Side-chain edits at the interface between an antibody Fv and a nucleotidyl transferase domain

The target, a polymerase nucleotidyl transferase domain-containing protein from Desulfurobacteriaceae, was represented by this sequence: MGTTGKQSYKTAKSLSEIVNLLLKHKEKLRKEYGVKHLKIFGSYARNEQKEDSDLDILVSLSGKIDLLGFVDLKFYLEEITGLPVDLVSDKGMSPFLKPYIEKHIVEVF

The starting binder was an antibody Fv: VH: EVQLQQSGPELVKPGASVKMSCKASGYTFTGRQMHWVKQKPGQGLEWIGYINLGTGKTKYNEKFKGKATLTSDKSSSTAYMELSSLTSEDSAVYYCARGLEFDYWGQGTLVTVSA VL: DIVMTQSPATLSVTPGDRVSLSCRASQSASELFHWYRQKSHESPRLLIKYADELESGIPSRFSGSGSGSDFTLSINSVEPEDVGVYYCQNTNQYPYTFGSGTKLEIK

Co-folded model of the target and the binder:
């Protein structure tokens, strides 16, 4: 991904902007997608994001969400943030990755 | 080890303001929330609001809007709460508590408002 | 605001008893419901998060159940160290609210 010709590429969104977008949709995320809590990790949490960076999101989900619901949640998060989303659940997270993820985490709700 | 160290007790007069601190240690520069909770002597717990230490985002219980002001200093991992226009109803212990899960609590700051 | 109603207000028990503490929310708290214990002269301590998840370092004699508006904290064999005040909490919607507490004491 090039940085040349900046007028041709949109600037990466700020962490604060992403947090506000996610908070605006908190009630729908909880009621329709079963999100108990939502955290940002990765480059956005460290303020190191580039224009082509994925938004890394860690969720804890209620038991009512199945695999299709997880995929729907990913697409909804991409819709409301306008960013590619790498979605990880607490139950699907490798125990070896957990300390690395939690080292630089931003709690949204 | 995660620890939350709160500032010492305050004896203040009605109408004054007080600012207390909650210093986090064991991890620095995290984007975790810091919550504040009021407990009047011999009584239950009342949520005041939170501040996110990384983003500066705040949320207040409506009962405490205009009474409490939450700020932070990211470089020192310290959250602050200022209480204004103090009355006897503000006499309480005030706790800070970390994160979405309130998994660590400070030792409390006693505020006594005395005429 | 979601009002959290705890019962009983005081529970006097003998060590080894199985006990249950009740908390009722005036509106659904979904699964966003937590339990704390506060010992005398101490800060509250998280016991159970999200209705039924035991917090790390909490003895397995503690368990939580329920969802929506009716929640229970169970201690399957009370020990003397369990004396204190137990609070439930809603985090499903703002403001976050706590119950009035159940005092657990030894006879």
């Amino acid at each position: 991904m090039g940085t040349t010709g900046k007028q041709s590429y949109k600037t990466a969104k700020s962490l604060s902007e992403i947090v506000n977008l996610l908070l605006k949709h908190k009630e729908k995320l909880r009621k329709e997608y079963g999100v108990k809590h939502l955290k940002i990790f990765g480059s956005y949490a460290r303020n190191e994001q580039k224009e082509d960076s994925d938004l890394d999101i860690l969720v804890s989900l209620s038991g009512k969400i199945d695999l299709l619901g997880f995929v729907d949640l990913k697409f909804y998060l991409e819709e409301i943030t306008g960013l590619p989303v790498d979605l990880v659940s607490d139950k699907g997270m490798s125990p070896f990755l957990k300390p690395y993820i939690e080292k630089h985490i931003v709690e949204v709700f | 080890e995660v620890q939350l160290q709160q500032s010492g007790p305050e004896l203040v007069k009605p109408g004054a303001s007080v600012k207390m601190s909650c210093k986090a240690s064991g991890y620095t520069f995290t984007g975790r929330q810091m919550h504040w909770v009021k407990q009047k002597p011999g009584q239950g717990l009342e949520w005041i609001g939170y501040i996110n230490l990384g983003t500066g985002k705040t949320k207040y219980n409506e009962k405490f809007k205009g009474k409490a002001t939450l700020t932070s200093d990211k470089s020192s991992s310290t959250a602050y709460m200022e209480l204004s226009s103090l009355t006897s109803e503000d006499s309480a212990v005030y706790y800070c508590a970390r994160g979405l899960e309130f998994d660590y609590w400070g030792q409390g700051t006693l505020v006594t408002v005395s005429a | 605001d979601i009002v959290m109603t705890q019962s009983p207000a005081t529970l006097s028990v003998t060590p080894g008893d199985r006990v249950s503490l009740s908390c009722r929310a005036s509106q659904s708290a979904s699964e966003l419901f937590h339990w704390y214990r506060q010992k005398s002269h101490e800060s509250p301590r998280l016991l159970i998060k999200y209705a039924d998840e035991l917090e790390s370092g909490i003895p397995s004699r503690f368990s939580g159940s329920g969802s929506g508006s009716d929640f229970t904290l169970s201690i399957n064999s009370v020990e003397p160290e369990d004396v204190g005040v137990y609070y439930c909490q809603n985090t499903n919607q703002y403001p976050y609210t706590f119950g009035s507490g159940t005092k657990l004491e030894i006879k």

In the starting model, the heavy-chain loops met the target around I105 and the adjoining strand, converging on E107, and reached L15 and L23 on a helix. The light chain lay against the helical residue R30 and the strand residues K36 and H37. Binder residues are marked heavy or light, target residues carry no prefix, and numbering is sequential along each chain rather than by an antibody scheme. All structures and outcomes described here were computed, and binding was never measured.

The first candidate carried light L32Y, in CDR-L1, where the leucine rested against R30 and K36. The edit was predicted to leave the stability of the complex about unchanged. The tyrosine formed hydrogen bonds with R30 and the K36 backbone, but the pose shifted and CDR-H2 lost contacts with L15, L23 and E107, so gains and losses may have cancelled. The starting design remained the parent, the running best on which each candidate was built.

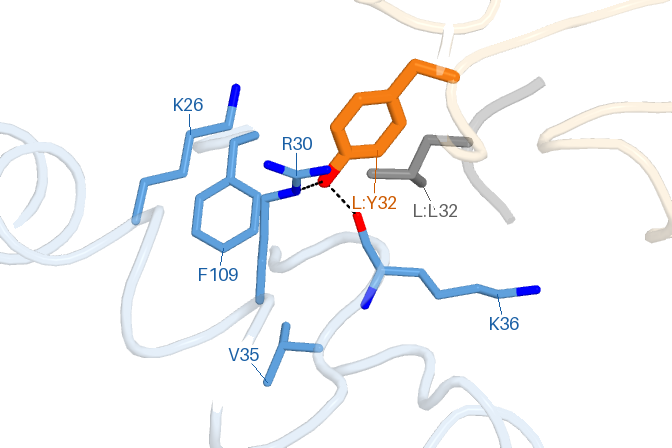
Light L32Y near target K26, R30 and K36, with the old side chain in gray, the new one in orange and target residues in blue. Dashes in these pictures mark polar contacts in a single prediction; the discussion ignores those that don't recur across predictions.

Heavy R32N replaced a CDR-H1 arginine that lay against I105 and formed a salt bridge with E107, while sitting near the like charge of K39. It was predicted to destabilize the complex greatly, and no reliable pose emerged. A short, neutral asparagine probably gave up more in packing and charge pairing than it relieved in repulsion.

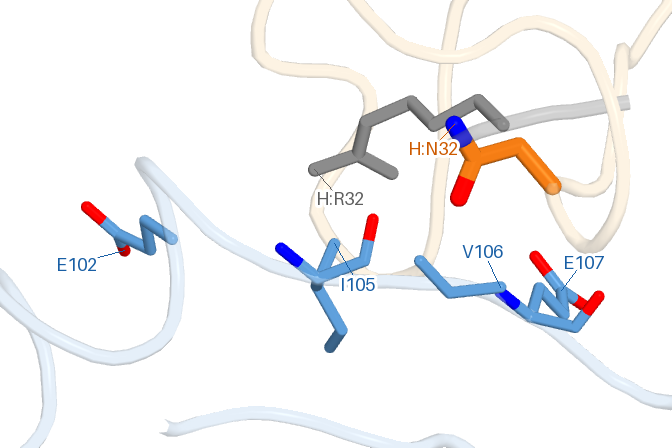
Heavy R32N, shown with target E102, I105, V106 and E107.

The neighbouring edit, heavy G31A, added a methyl group to a glycine whose backbone was hydrogen-bonded to the backbones of I105 and E107. A large destabilization was predicted. The binder could not be placed with confidence, but such close main-chain pairing may leave no room for a side chain, or require a conformation that favors glycine.

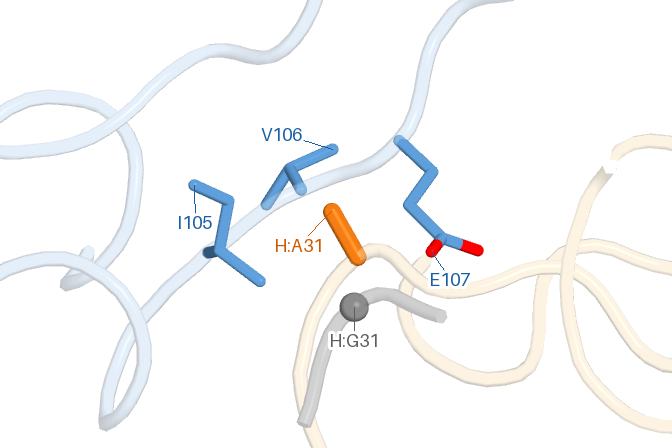
Heavy G31A laid onto the parent's pose, beside target I105, V106 and E107.

Heavy Q33S shortened a glutamine that bonded to E107 through its backbone and to the V108 backbone through its side chain. Predicted stability was about the same, and the parent was kept. The binder adopted a different pose, however, with the serine bonding to E79. The result therefore did not show that serine could replace glutamine at the original site.

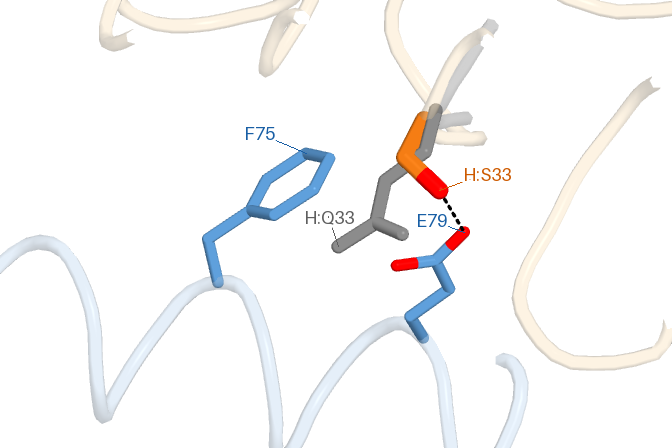
Heavy Q33S near target F75 and E79, with the parent laid onto the new pose.

In CDR-H2, heavy N52S altered an asparagine that was hydrogen-bonded to the E107 backbone. This edit was predicted to destabilize the complex severely and left the pose uncertain. Serine can also form hydrogen bonds, but it may have been too short to reach the strand.

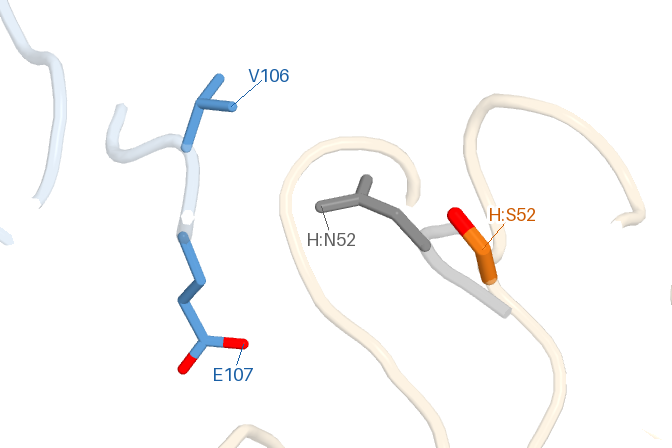
Heavy N52S beside target V106 and E107.

Heavy K57D reversed the charge of a CDR-H2 lysine that leaned on L23. It was predicted to stabilize the complex, and the candidate became the parent. The aspartate only grazed S16, V19 and N20, while heavy T55 gained packing against S16. A short hydrogen-bond acceptor may suit this polar part of the helix better than a long cation, although such faint contacts explain little.

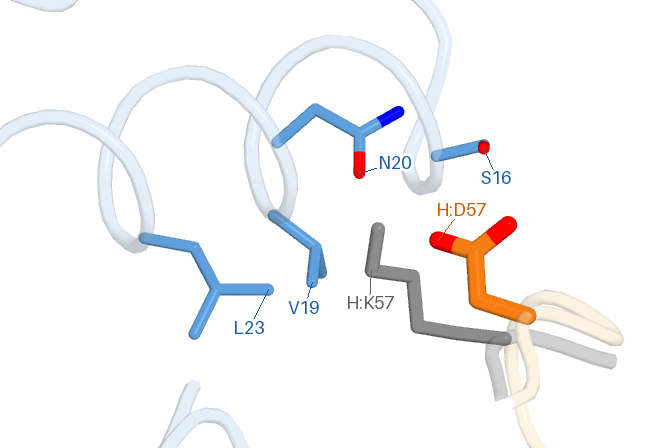
Heavy K57D with target S16, V19, N20 and L23.

Light N92I placed a branched hydrophobic residue in CDR-L3, where the asparagine bonded to R30 through its backbone. The prediction was a less stable complex. The backbone bond survived and light Y96 gained a bond to K26, but heavy T28, heavy T55 and light E31 lost contacts with K103, S16 and K36, respectively. The cost seemed to arise away from the edited position.

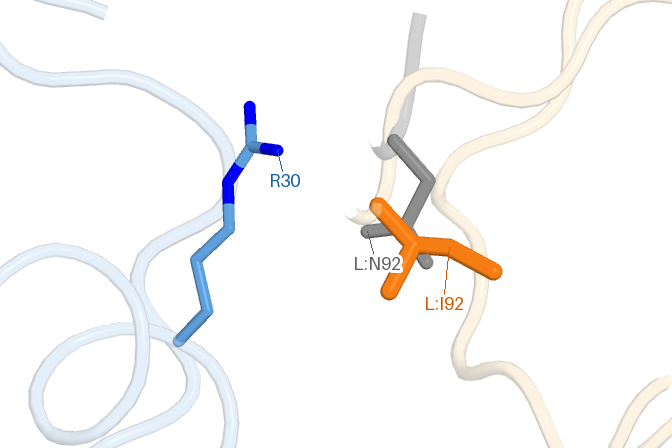
Light N92I beside target R30.

Heavy E101D trimmed a CDR-H3 glutamate that was in marginal contact with H37. It was predicted neither to stabilize nor to destabilize the complex appreciably, and was not retained. The aspartate found no consistent partner, suggesting that there had been little to lose in this parent.

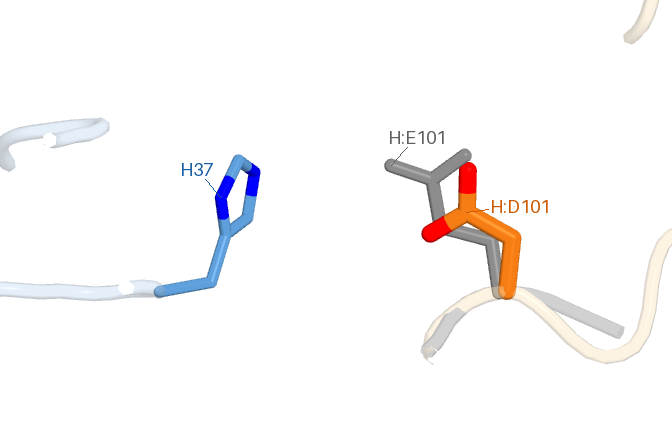
Heavy E101D and target H37.

Heavy L100A cut back the adjacent leucine, which packed against H37, E107 and F109 and bonded to E107 through its backbone. The edit was predicted to stabilize the complex greatly and joined heavy K57D in the parent. Alanine preserved the backbone bond and the F109 contact. Heavy E101 now packed against H37 and hydrogen-bonded to it, and light Y50 moved its packing from H37 to K36. The leucine's bulk had plausibly kept neighbouring residues from settling onto the strands.

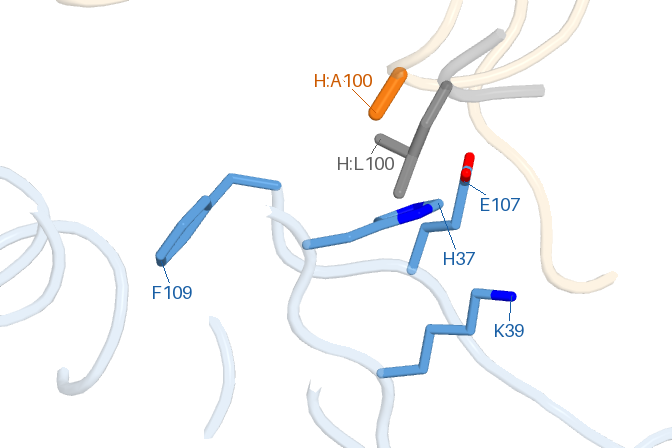
Heavy L100A among target H37, K39, E107 and F109.

Light N92I was then tried on this parent, in which the asparagine packed against R30 and bonded to it through both backbone and side chain. Little change in stability was predicted, and the parent stood. The isoleucine lay against K31 instead, while the backbone of light T91 picked up a bond to R30, perhaps compensating for the lost interactions.

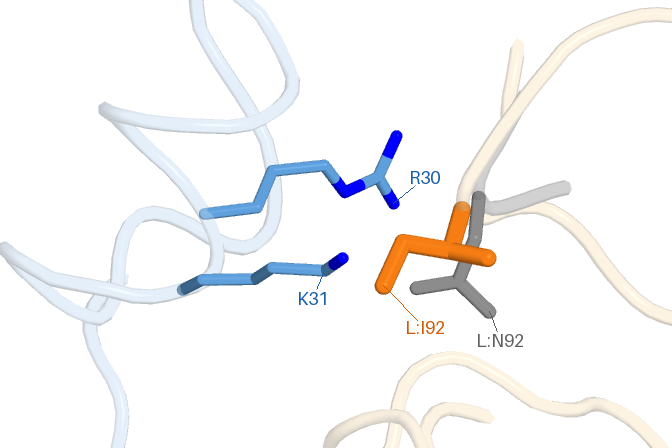
Light N92I with target R30 and K31.

Heavy Q33Y put an aromatic ring in place of the glutamine that bonded to E107 and the V108 backbone. The complex was predicted to be far less stable. Tyrosine kept these bonds and added packing against both residues, but the pose shifted, heavy N52 lost its bond to E107, and heavy T55 left L15 and S16. Accommodating the ring apparently displaced CDR-H2.

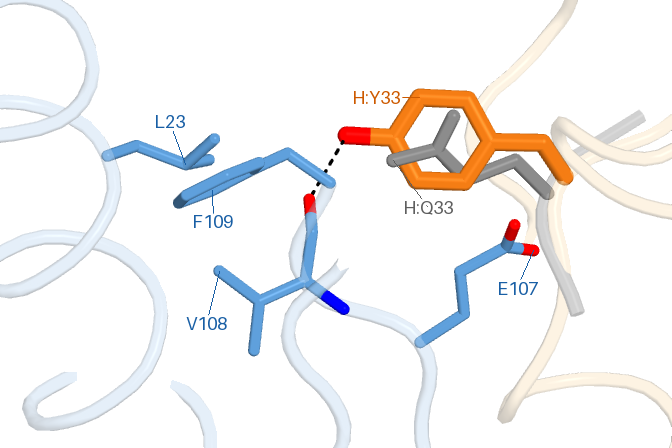
Heavy Q33Y with target L23, E107, V108 and F109.

The next candidate combined heavy G54D + light E53F. The glycine had lightly brushed L15 and V106, and the glutamate had formed a salt bridge with K36. Together the edits were predicted to destabilize the complex strongly. Neither new residue held a steady contact, and in the shifted pose heavy Q33 lost its bond to V108. The missing salt bridge, crowding by the aspartate, or both could have been responsible.

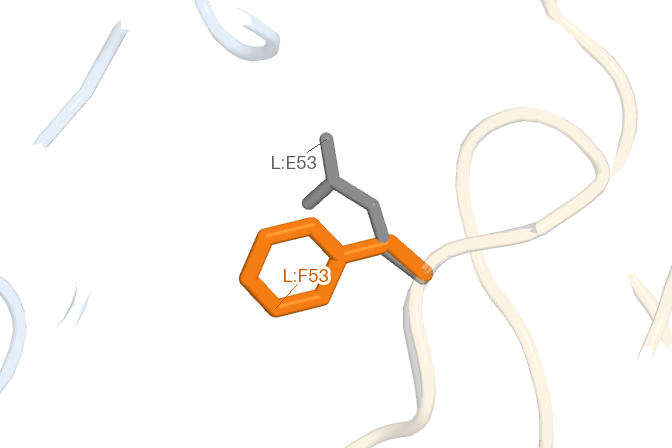
Light E53F, with the parent laid onto the new pose and no target residue near enough to draw.

Light Y50F removed the hydroxyl from a CDR-L2 tyrosine that packed against K36 and hydrogen-bonded to H37. This was predicted to destabilize the complex. Phenylalanine maintained the K36 packing but could not bond to the histidine, which pointed to the hydroxyl as a useful part of the side chain.

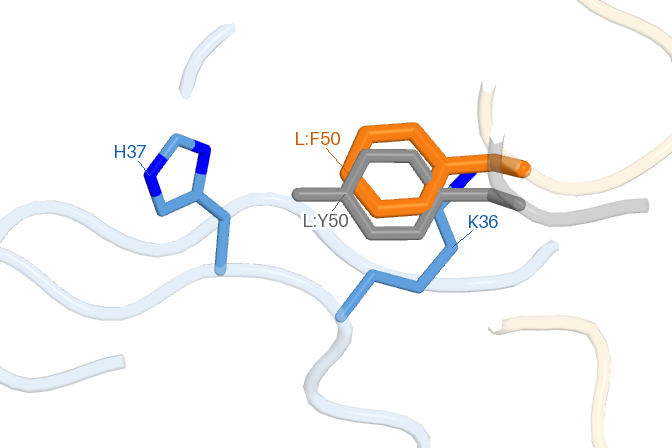
Light Y50F beside target K36 and H37.

Heavy G31K + heavy A100P changed two residues whose backbones bonded to E107, the alanine also touching F109. A large loss of stability was predicted, with no dependable pose. Proline lacks a backbone amide hydrogen, and lysine added bulk where even alanine had been disfavored. Either could have disrupted recognition of the strand, and their effects were not separated.

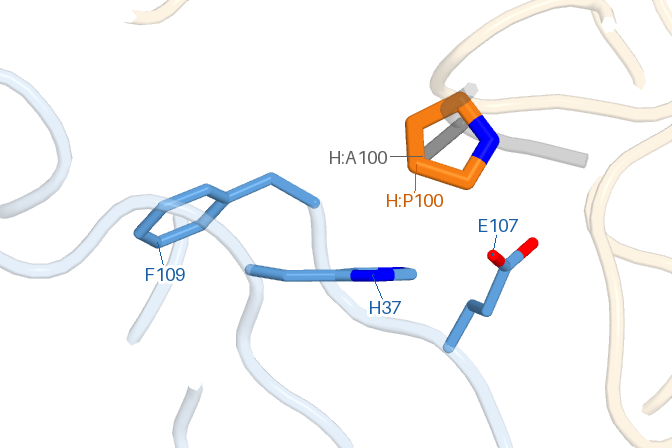
Heavy A100P laid onto the parent's pose, with target H37, E107 and F109.

Light N92I + light Y94Q replaced the asparagine that engaged R30 and a tyrosine that only skimmed L23 and K26. The pair was predicted to stabilize the complex and was carried forward. The isoleucine packed against E27 and R30, while the glutamine made no lasting contact. Light S30 gained packing and a backbone bond with R30, and heavy K59 bonded to N20. Because light N92I alone had been neutral on this parent, replacing the tyrosine probably mattered, either by itself or by letting the isoleucine fit against the helix.

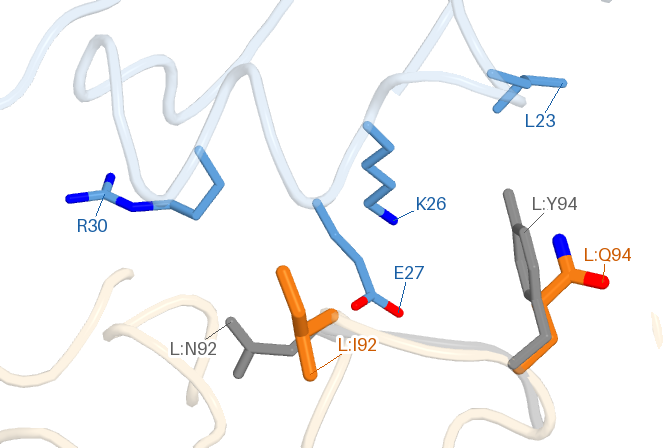
Light N92I + light Y94Q with target L23, K26, E27 and R30.

The best design overall thus carried heavy K57D + heavy L100A + light N92I + light Y94Q, and was predicted to form a far more stable complex than the starting Fv, with a confidently modelled interface. Its sequence was: VH: EVQLQQSGPELVKPGASVKMSCKASGYTFTGRQMHWVKQKPGQGLEWIGYINLGTGDTKYNEKFKGKATLTSDKSSSTAYMELSSLTSEDSAVYYCARGAEFDYWGQGTLVTVSA VL: DIVMTQSPATLSVTPGDRVSLSCRASQSASELFHWYRQKSHESPRLLIKYADELESGIPSRFSGSGSGSDFTLSINSVEPEDVGVYYCQNTIQQPYTFGSGTKLEIK

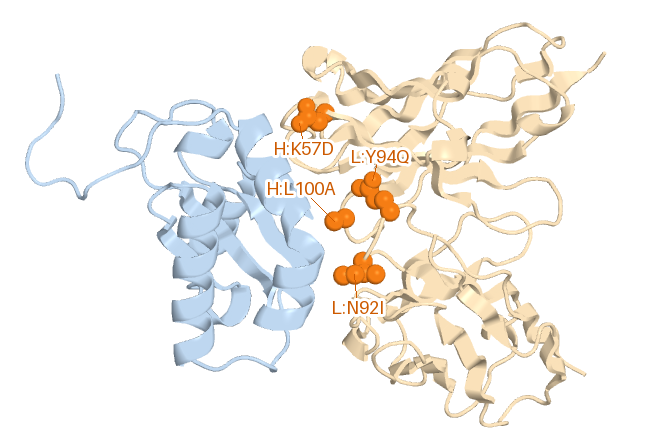
The final complex, with the target in pale blue, the binder in pale orange and the side chains that differ from the start as orange spheres.

Taken together, the predictions favor a binder anchored on the strand around E107 and V108, through the backbones of heavy residues 31, 33 and 100 and the amide side chains of heavy Q33 and heavy N52. They favor glycine at heavy 31, arginine at heavy 32, and a small alanine at heavy 100 against F109. Near K36 and H37, they support tyrosine at light 50, although its hydrogen bond was absent from the final model, and less directly glutamate at light 53. Along the helix, they favor aspartate at heavy 57, which bonded to S16 and N20 in the final model, and isoleucine at light 92 when accompanied by glutamine at light 94. They argue against shortening the polar side chains at heavy 32 and heavy 52, and against bulk at heavy 31, 33 or 100, even where a larger residue adds local packing.